The target is the cyanobacterial protein ArsC, or possibly one domain of it: MKKVMFACRKNSCRSQIAEGFAKTLGVGKIAVTSSGLEAAKVHPGAIEVMGEIGIDITDQTSKSIRDFNPEDYDAVISLCGCGVNLPEGWVLQEIFEDWLIDDPDGQPMETFRRVRDEIKAKVIRLIEQLSR

The starting binder is an antibody Fv: VH: EVQLQQSGPELVKPGASVKISCKASGYTSTNGKTNWMKQSPEKSLEWIGEIKLDDGKTTDNQKFKAKATLTVDKSSSTAYMQLKSLTSEDSAVYYCARASNLYWGQGTSVTVSS VL: DIVLTQSPASLAVSLGQRATISCRASESSESDSYDYLQWYQQKPGQPPKVLIYAATLLASGVPARFSGSGSGTDFSLNIHPVEEDDIAMYFCQQYGVNSETFGGGTKLEIK

A model of the two together, with the target as the first chain:
């Protein structure tokens, strides 16, 4: 079973949404977690837009990538364009992608919904790729 | 569509116990937390506690720790709250909620009468 | 524990005018950039309905005449223009890591 790290700068919104989708849609196919360059708190907007579609992420937490060992993971996905700032062990992973998803923080809820739907599509493709 | 269905009204005597159920349907994930709230006729809403659906761990409001016990049956997607040693002070409508209180059950009226 | 003080307890407003409800926290729940404060509407015989997340984010399906503002310890719910359908109880709630606290409520009536 492939192990995936989703990362963004604060692990508050985009990477939390990705973790929520991957845990729900990738059950039995992949193992996932999320982290950031800085630990913060889960964004209430992320909780809301995931809840709207029946995915409850209120048990997820914001975590620092420094607390994880790159050797334990098969893939790392950056969502924020911050992939170049990750510690070198993460950048050298067999599968390294940077999805460059817009930051919805400070924007209306419709921006959160658009970002959620974009992340969903990319997570679905990632699960398919990793389950071959 | 997401729905939380609570068990029906309870009319009970002082000193008794009741167990309120909250069955979730329409969710695409089994993760998350169920919150429980009390609303008495002359008081605001009060948070009783929460329970994680995957492992049954709780965070309880200290005020209700001796009164309420929260449990979950993951296989039926049903959360439970047991209220014990009931008094007239416990007469209220009790609610379950999920996803940062985006979804609420319809409420369960508990009436404690002598 | 955080105490939320709502004011006023009761408010009568003419149709089409502005209603403003205040919620003050005894201390901030926030250690970072987010305010964990929600606003609810509750009509008789119904559960509460979320209007506003994170002090300012409008919940799905809620009309734009509702808005939330404030940060830290001082928060407001605004309704403009007030419509007859807005007759209800309104609550603020602060949620955090260890607990959730509700305000005492504000009854909105049309005068």
């Amino acid at each position: 079973m492939k192990k995936v790290m989703f990362a963004c700068r604060k692990n508050s919104c985009r990477s939390q949404i990705a973790e929520g989708f991957a845990k729900t849609l990738g059950v039995g196919k992949i193992a996932v977690t999320s982290s950031g360059l800085e630990a913060a708190k889960v964004h209430p907007g992320a909780i809301e837009v995931m809840g709207e579609i029946g995915i409850d992420i209120t048990d997820q937490t914001s975590k620092s990538i420094r607390d994880f060992n790159p050797e334990d993971y098969d893939a790392v996905i950056s969502l924020c364009g911050c992939g170049v700032n990750l510690p070198e062990g993460w950048v050298l992973q067999e599968i390294f992608e940077d999805w460059l998803i817009d930051d919805p923080d400070g924007q209306p809820m419709e921006t959160f919904r658009r970002v959620r739907d974009e992340i969903k599509a990319k997570v679905i493709r990632l699960i398919e790729q990793l389950s071959r | 569509e997401v729905q939380l269905q609570q068990s029906g009204p309870e009319l009970v005597k002082p000193g008794a116990s009741v167990k309120i159920s909250c069955k979730a349907s329409g969710y695409t994930s089994t993760n998350g937390k169920t919150n429980w709230m009390k609303q008495s006729p002359e008081k605001s809403l009060e948070w009783i506690g929460e329970i994680k659906l995957d492992d049954g761990k709780t965070t309880d409001n200290q005020k209700f720790k001796a009164k309420a016990t929260l449990t979950v049956d993951k296989s039926s997607s049903t959360a439970y709250m047991q209220l014990k040693s009931l008094t007239s002070e416990d007469s209220a409508v009790y609610y379950c909620a999920r996803a940062s209180n985006l979804y609420w059950g319809q409420g369960t009226s508990v009436t404690v009468s002598s | 524990d955080i105490v939320l003080t709502q004011s006023p307890a009761s408010l009568a407003v003419s149709l089409g005018q502005r209603a403003t409800i205040s919620c003050r926290a005894s201390e901030s729940s926030e250690s970072d950039s987010y305010d964990y404060l929600q606003w609810y509407q509750q009509k008789p015989g119904q559960p509460p309905k979320v209007l506003i997340y994170a002090a300012t984010l409008l919940a799905s399906g809620v009309p734009a005449r509702f808005s939330g503002s404030g940060s830290g310890t001082d928060f407001s719910l605004n309704i403009h223009p007030v419509e007859e359908d807005d007759i209800a109880m309104y609550f603020c709630q602060q949620y955090g890591v260890n607990s959730e606290t509700f305000g005492g409520g504000t009854k909105l009536e049309i005068k």

The site combines helical target residues, including P44, I47, E48, G51, E52 and M109, with the loop segments K41 to H43 and G54 to D59. VH lies mainly along G51 to D59, while VL covers the surface around K41, P44 and E48. Binder residues carry a VH or VL prefix and are numbered sequentially along each chain, not by an antibody scheme; unprefixed residues belong to the target. All structures and outcomes here are computed, and none comes from an assay.

The first candidate combines VH N31P, VH G32L and VH L102F. In the starting design, VH N31 grazes K23, D56 and D59, the VH G32 backbone hydrogen bonds to D59, and VH L102 rests against G51. The predicted effect is strongly negative, and the replacements are dropped. No reliable complex emerges, so the cause is uncertain, but proline and leucine may restrict the shape CDR-H1 needs beside D59.

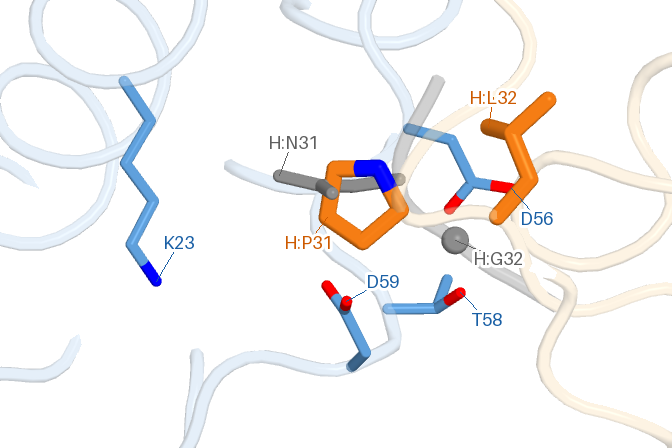
VH N31P and VH G32L are overlaid on the earlier pose near K23, D56, T58 and D59, with old side chains gray, new ones orange and target residues blue. Throughout, dashed lines are the polar contacts of just the one model drawn; the discussion ignores those that don't recur across predictions.

The next candidate carries VH K33Y, VH S100Y and VL S31W. VH K33 lies against D59 and hydrogen bonds through its backbone to D56, while VH S100 skims I47 and T58 and VL S31 just reaches K41. The set is computed to be highly unfavorable and is discarded. The binder cannot be placed with confidence. The aromatic rings may crowd the interface, though none can be blamed individually.

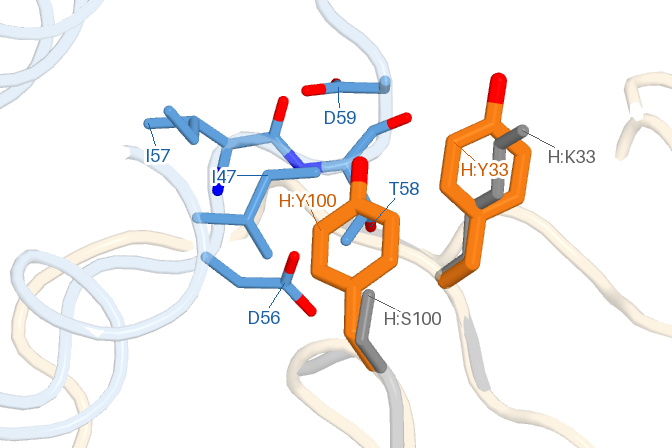
VH S100Y and VH K33Y are overlaid on the earlier pose beside I47 and D56 to D59.

VL S31M alone replaces the serine that lightly touches K41. The modelled interaction is essentially unchanged, so serine stays. Methionine does settle against A40 and K41, but this extra contact appears to be worth little.

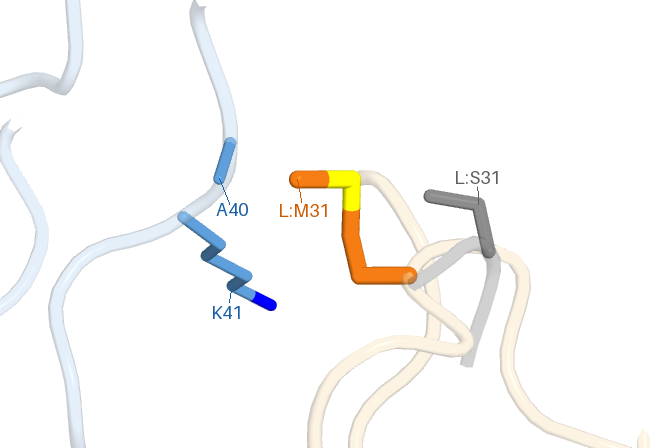
VL S31M is shown with A40 and K41.

VL Y36K replaces a tyrosine that lies against K41 and P44 and hydrogen bonds to the V42 backbone. This is expected to hurt greatly, and tyrosine is retained. There is no dependable structure to inspect, but lysine presumably cannot supply the broad face of the ring, and it brings a positive charge toward K41.

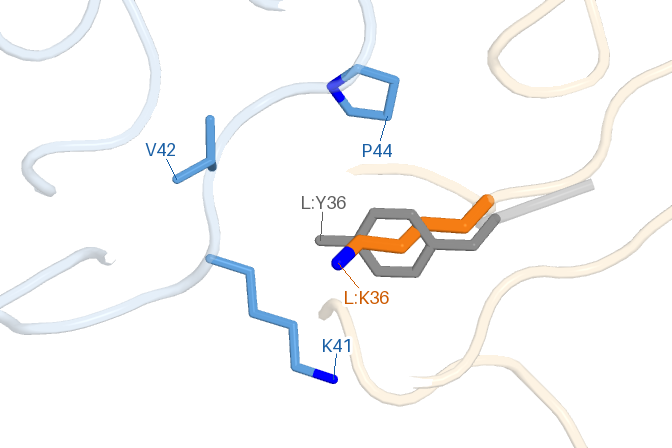
VL Y36K is overlaid on the earlier pose near K41, V42 and P44.

VH S100G removes a CDR-H3 side chain in slight contact with I47 and T58. The predicted effect is positive, and this becomes the best design so far. Glycine touches the same residues just as lightly, so its contacts do not explain the gain. Its small size or backbone freedom may let the loop sit more comfortably.

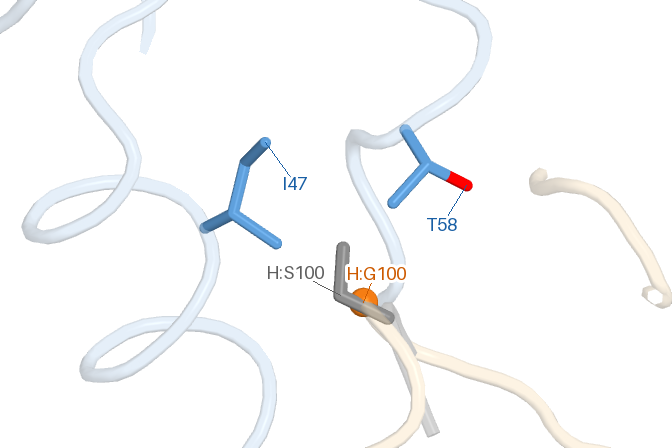
VH S100G is shown with I47 and T58.

On this background come VH G32N, VL Y34Q and VL Y53S. The VH G32 backbone bonds to D59; VL Y34 hydrogen bonds to S12 and covers H43 and P44; and the framework residue VL Y53 both touches and hydrogen bonds to E48. The modelled interaction gets much weaker, and the set is rejected. VH N32 now meets D56, VL Q34 only brushes K10, and VL S53 lies against P44. New hydrogen bonds to the target backbone appear elsewhere, but the salt bridge from VH R98 to D56 disappears. The gains probably fail to offset that loss and the missing rings.

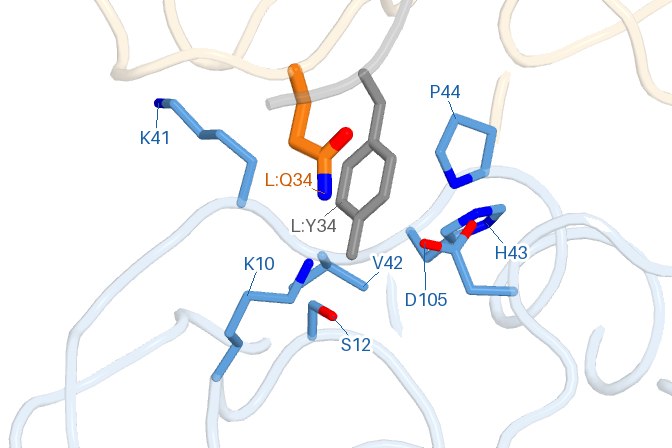
VL Y34Q is shown with K10, S12, K41 to P44, and D105.

Another candidate joins VH S29Y, VH K33Y and VL A54I. VH S29 contacts T24, and VL A54 contacts P44. VH K33 now lies along T58 and D59, with its backbone bonded to D56 and T58. The computed result is very unfavorable, and nothing is kept. No convincing binding arrangement is found. Both candidates containing VH K33Y fare poorly, which suggests that lysine suits this acidic loop, although neither isolates the replacement.

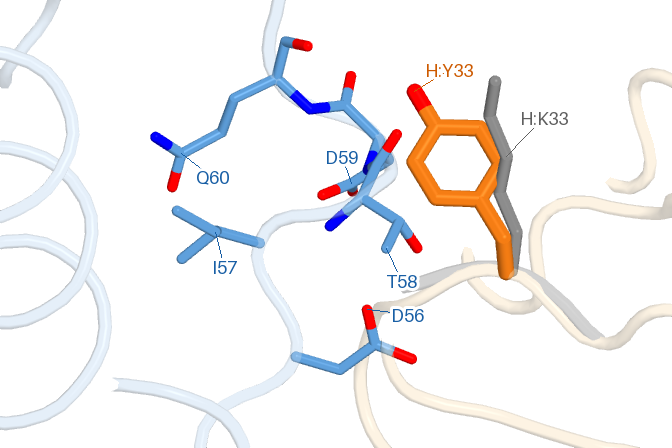
VH K33Y is overlaid on the earlier pose beside D56 to Q60.

VH R98N, VH L102Y and VL D32W are tried together. VH R98 forms the salt bridge with D56, VH L102 sits against G51 and E52, and VL D32 meets K41. The predicted effect is large and negative, leaving the best design so far unchanged. The new contacts cannot be read reliably. Removing charges that complement D56 and K41 is a plausible cause, as is the added bulk.

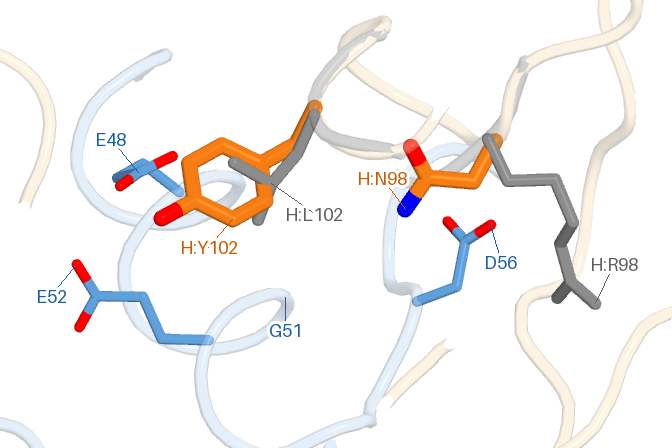
VH L102Y and VH R98N are overlaid on the earlier pose near E48, G51, E52 and D56.

VH N31H replaces the asparagine at the fringe of K23, D56 and D59. It is computed to be about neutral and is not adopted. Histidine nevertheless fits against K23 and D59 and hydrogen bonds to D59 and the D56 backbone, while VH S29 gains contacts with I55 and D56. The cost of stripping water from these polar groups may cancel the benefit.

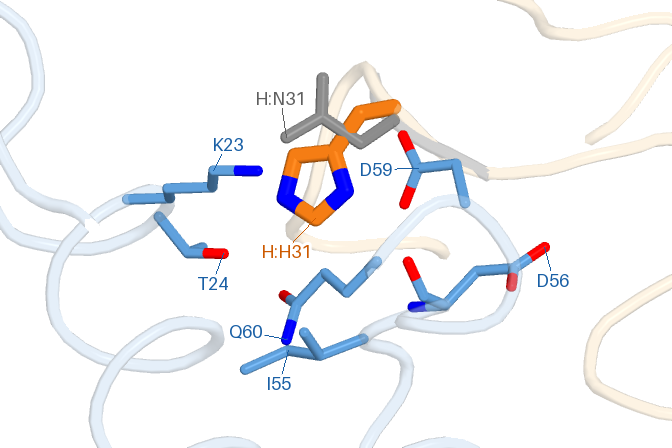
VH N31H is shown with K23, T24, I55, D56, D59 and Q60.

The next candidate combines VH T28I, VH N31G and VH A99N. VH T28 hydrogen bonds to the G54 backbone through both side chain and backbone, VH N31 makes only glancing contacts, and the VH A99 backbone bonds to D56. The modelled interaction gets stronger, and all three join VH S100G. VH I28 keeps the backbone bond and nestles against T24 and I55, VH N99 touches D56 and bonds to the I47 backbone, and VH G31 remains marginal. VH Y27 and VH S29 also reach I55, and the latter gains a backbone bond to G54 while leaving T24. VH L102 leaves G51, and VL Y53 loses its bond to E48. Better burial of nonpolar I55 may outweigh these losses, but the credit belongs to the set.

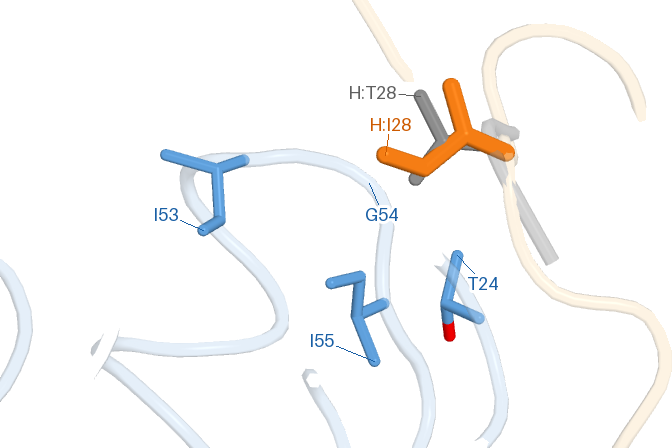
VH T28I is shown with T24, I53, G54 and I55.

VL S29V alters a CDR-L1 residue with no persistent target contact. It is expected to make little difference and is left out. Valine also stays clear of the target. Other VL residues gain contacts with A40, K41 and D105, apparently without net benefit.

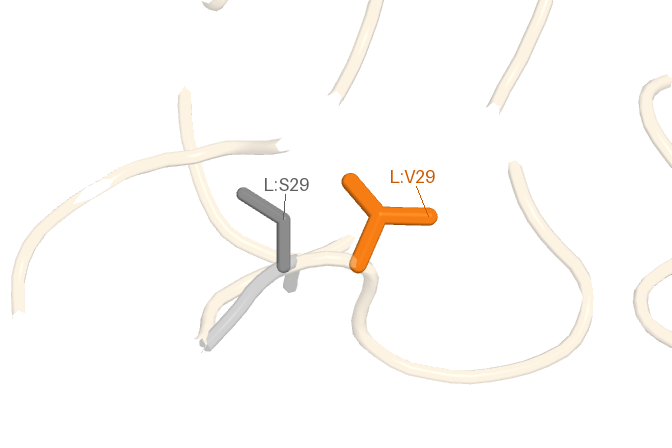
VL S29V is shown, with no target residue near enough to draw.

VL E30Q removes the charge from the neighboring residue, which also lacks a regular partner on the target. The predicted effect is neutral, and glutamate stays. Glutamine makes no lasting contact either, suggesting that this charge matters little.

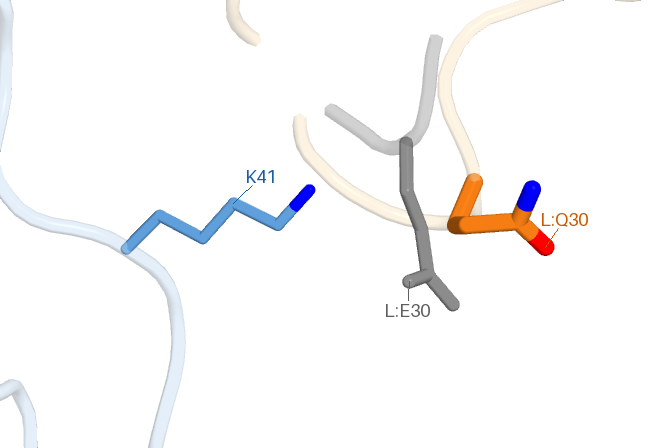
VL E30Q is shown with K41.

VH G26P, VH G32D and VL L58F form the next candidate. VH G26 skims G54, the VH G32 backbone bonds to D59, and VL L58 brushes M109. Together they are expected to hurt badly, and none is carried forward. The complex is too uncertain to interpret, though aspartate could be repelled by D56 and D59. Leucine, asparagine and aspartate in place of VH G32 have all accompanied large setbacks, consistent with a need for glycine, but always alongside other replacements.

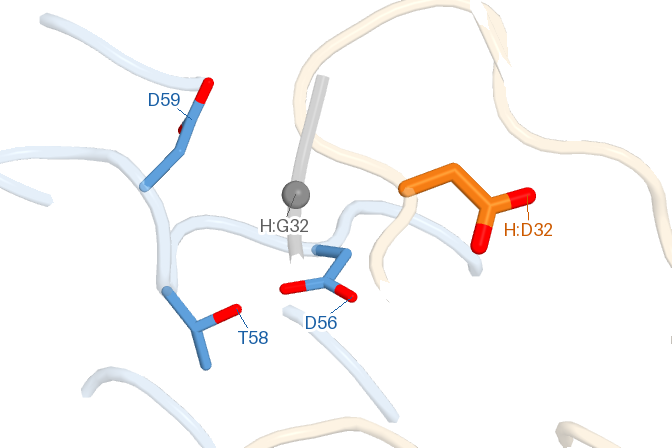
VH G32D is shown with D56, T58 and D59.

Another combination is VH S29N, VH L53T and VL Y34D. VH S29 touches I55 and bonds to the backbones of G54 and D56, VH L53 has no stable target contact, and VL Y34 rests on H43 and P44. The set is computed to be favorable and becomes the best design so far. VH N29 gives up the G54 bond but spans T24 and I55 and keeps the D56 bond. Neither VH T53 nor VL D34 steadily engages the target. Meanwhile VL Y36 takes up contact with H43, VL Y53 regains its bond to E48, and the VH K33 backbone bonds to D56. A better CDR-H1 fit and compensation within VL may both contribute.

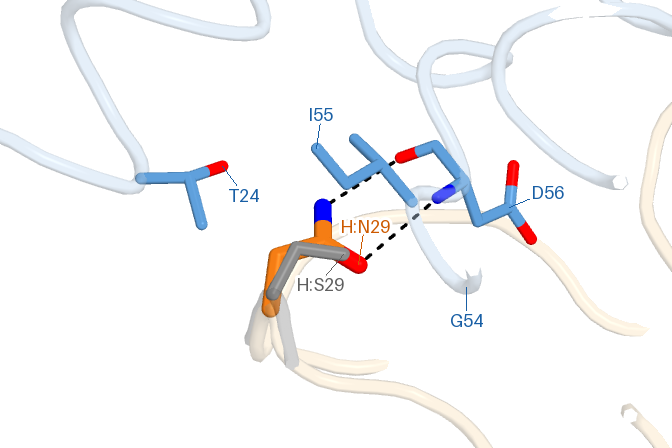
VH S29N is shown with T24, G54, I55 and D56.

VH R98A, VL Y36I and VL A59Y are then applied together. VH R98 pairs with D56, VL Y36 covers K41, H43 and P44, and VL A59 just reaches E48. The modelled interaction gets far weaker, and the candidate is set aside. VL Y59 now leans on E48, but VH A98 and VL I36 lose hold of the target, and other contacts with I55, D56 and M109 lapse. The new ring probably cannot make up for the salt bridge and the original tyrosine.

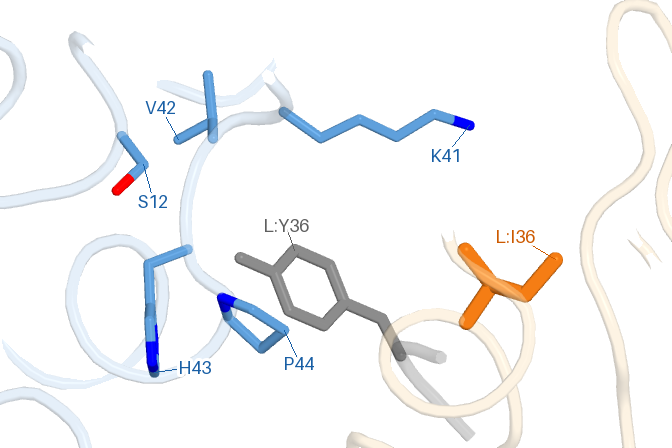
VL Y36I is shown with S12 and K41 to P44.

The best design overall carries VH T28I, VH S29N, VH N31G, VH L53T, VH A99N, VH S100G and VL Y34D. Its interface is modelled with confidence, and its predicted interaction is much stronger than that of the starting design.

Its sequence is: VH: EVQLQQSGPELVKPGASVKISCKASGYINTGGKTNWMKQSPEKSLEWIGEIKTDDGKTTDNQKFKAKATLTVDKSSSTAYMQLKSLTSEDSAVYYCARNGNLYWGQGTSVTVSS VL: DIVLTQSPASLAVSLGQRATISCRASESSESDSDDYLQWYQQKPGQPPKVLIYAATLLASGVPARFSGSGSGTDFSLNIHPVEEDDIAMYFCQQYGVNSETFGGGTKLEIK

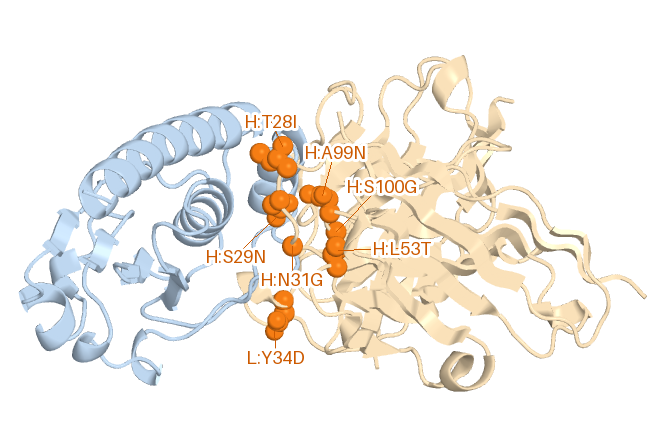
The whole final complex is shown with the target pale blue, the binder pale orange and the side chains that differ from the start as orange spheres.

The predictions favor a binder that follows the G54 to D59 loop closely, hydrogen bonding to its backbone and covering I55. In the best design, aromatic VH Y27, aliphatic VH I28 and the amide of VH N29 do this work, while VH N99 bonds to the I47 backbone and VH Y103 to that of G51. The acidic D56 and D59 appear to suit positive side chains at VH R98 and VH K33. Glycine is preferred to serine at VH position 100, the only gain traced to a single replacement, and seems safest at VH position 32.

On the other side of the site, the predictions favor keeping VL Y36 over K41, H43 and P44, where a lone change to lysine is very costly. It is supported by VL Y53 at E48, nonpolar VL L57 against P108, M109 and F112, and small, polar VL S60 bonding to E48, E52 and R113. They argue against removing the salt bridge to D56, adding bulk or negative charge at VH positions 32 and 33, and introducing several large side chains at once. Added contacts alone, as at position 31 of either chain, do not ensure stronger predicted binding.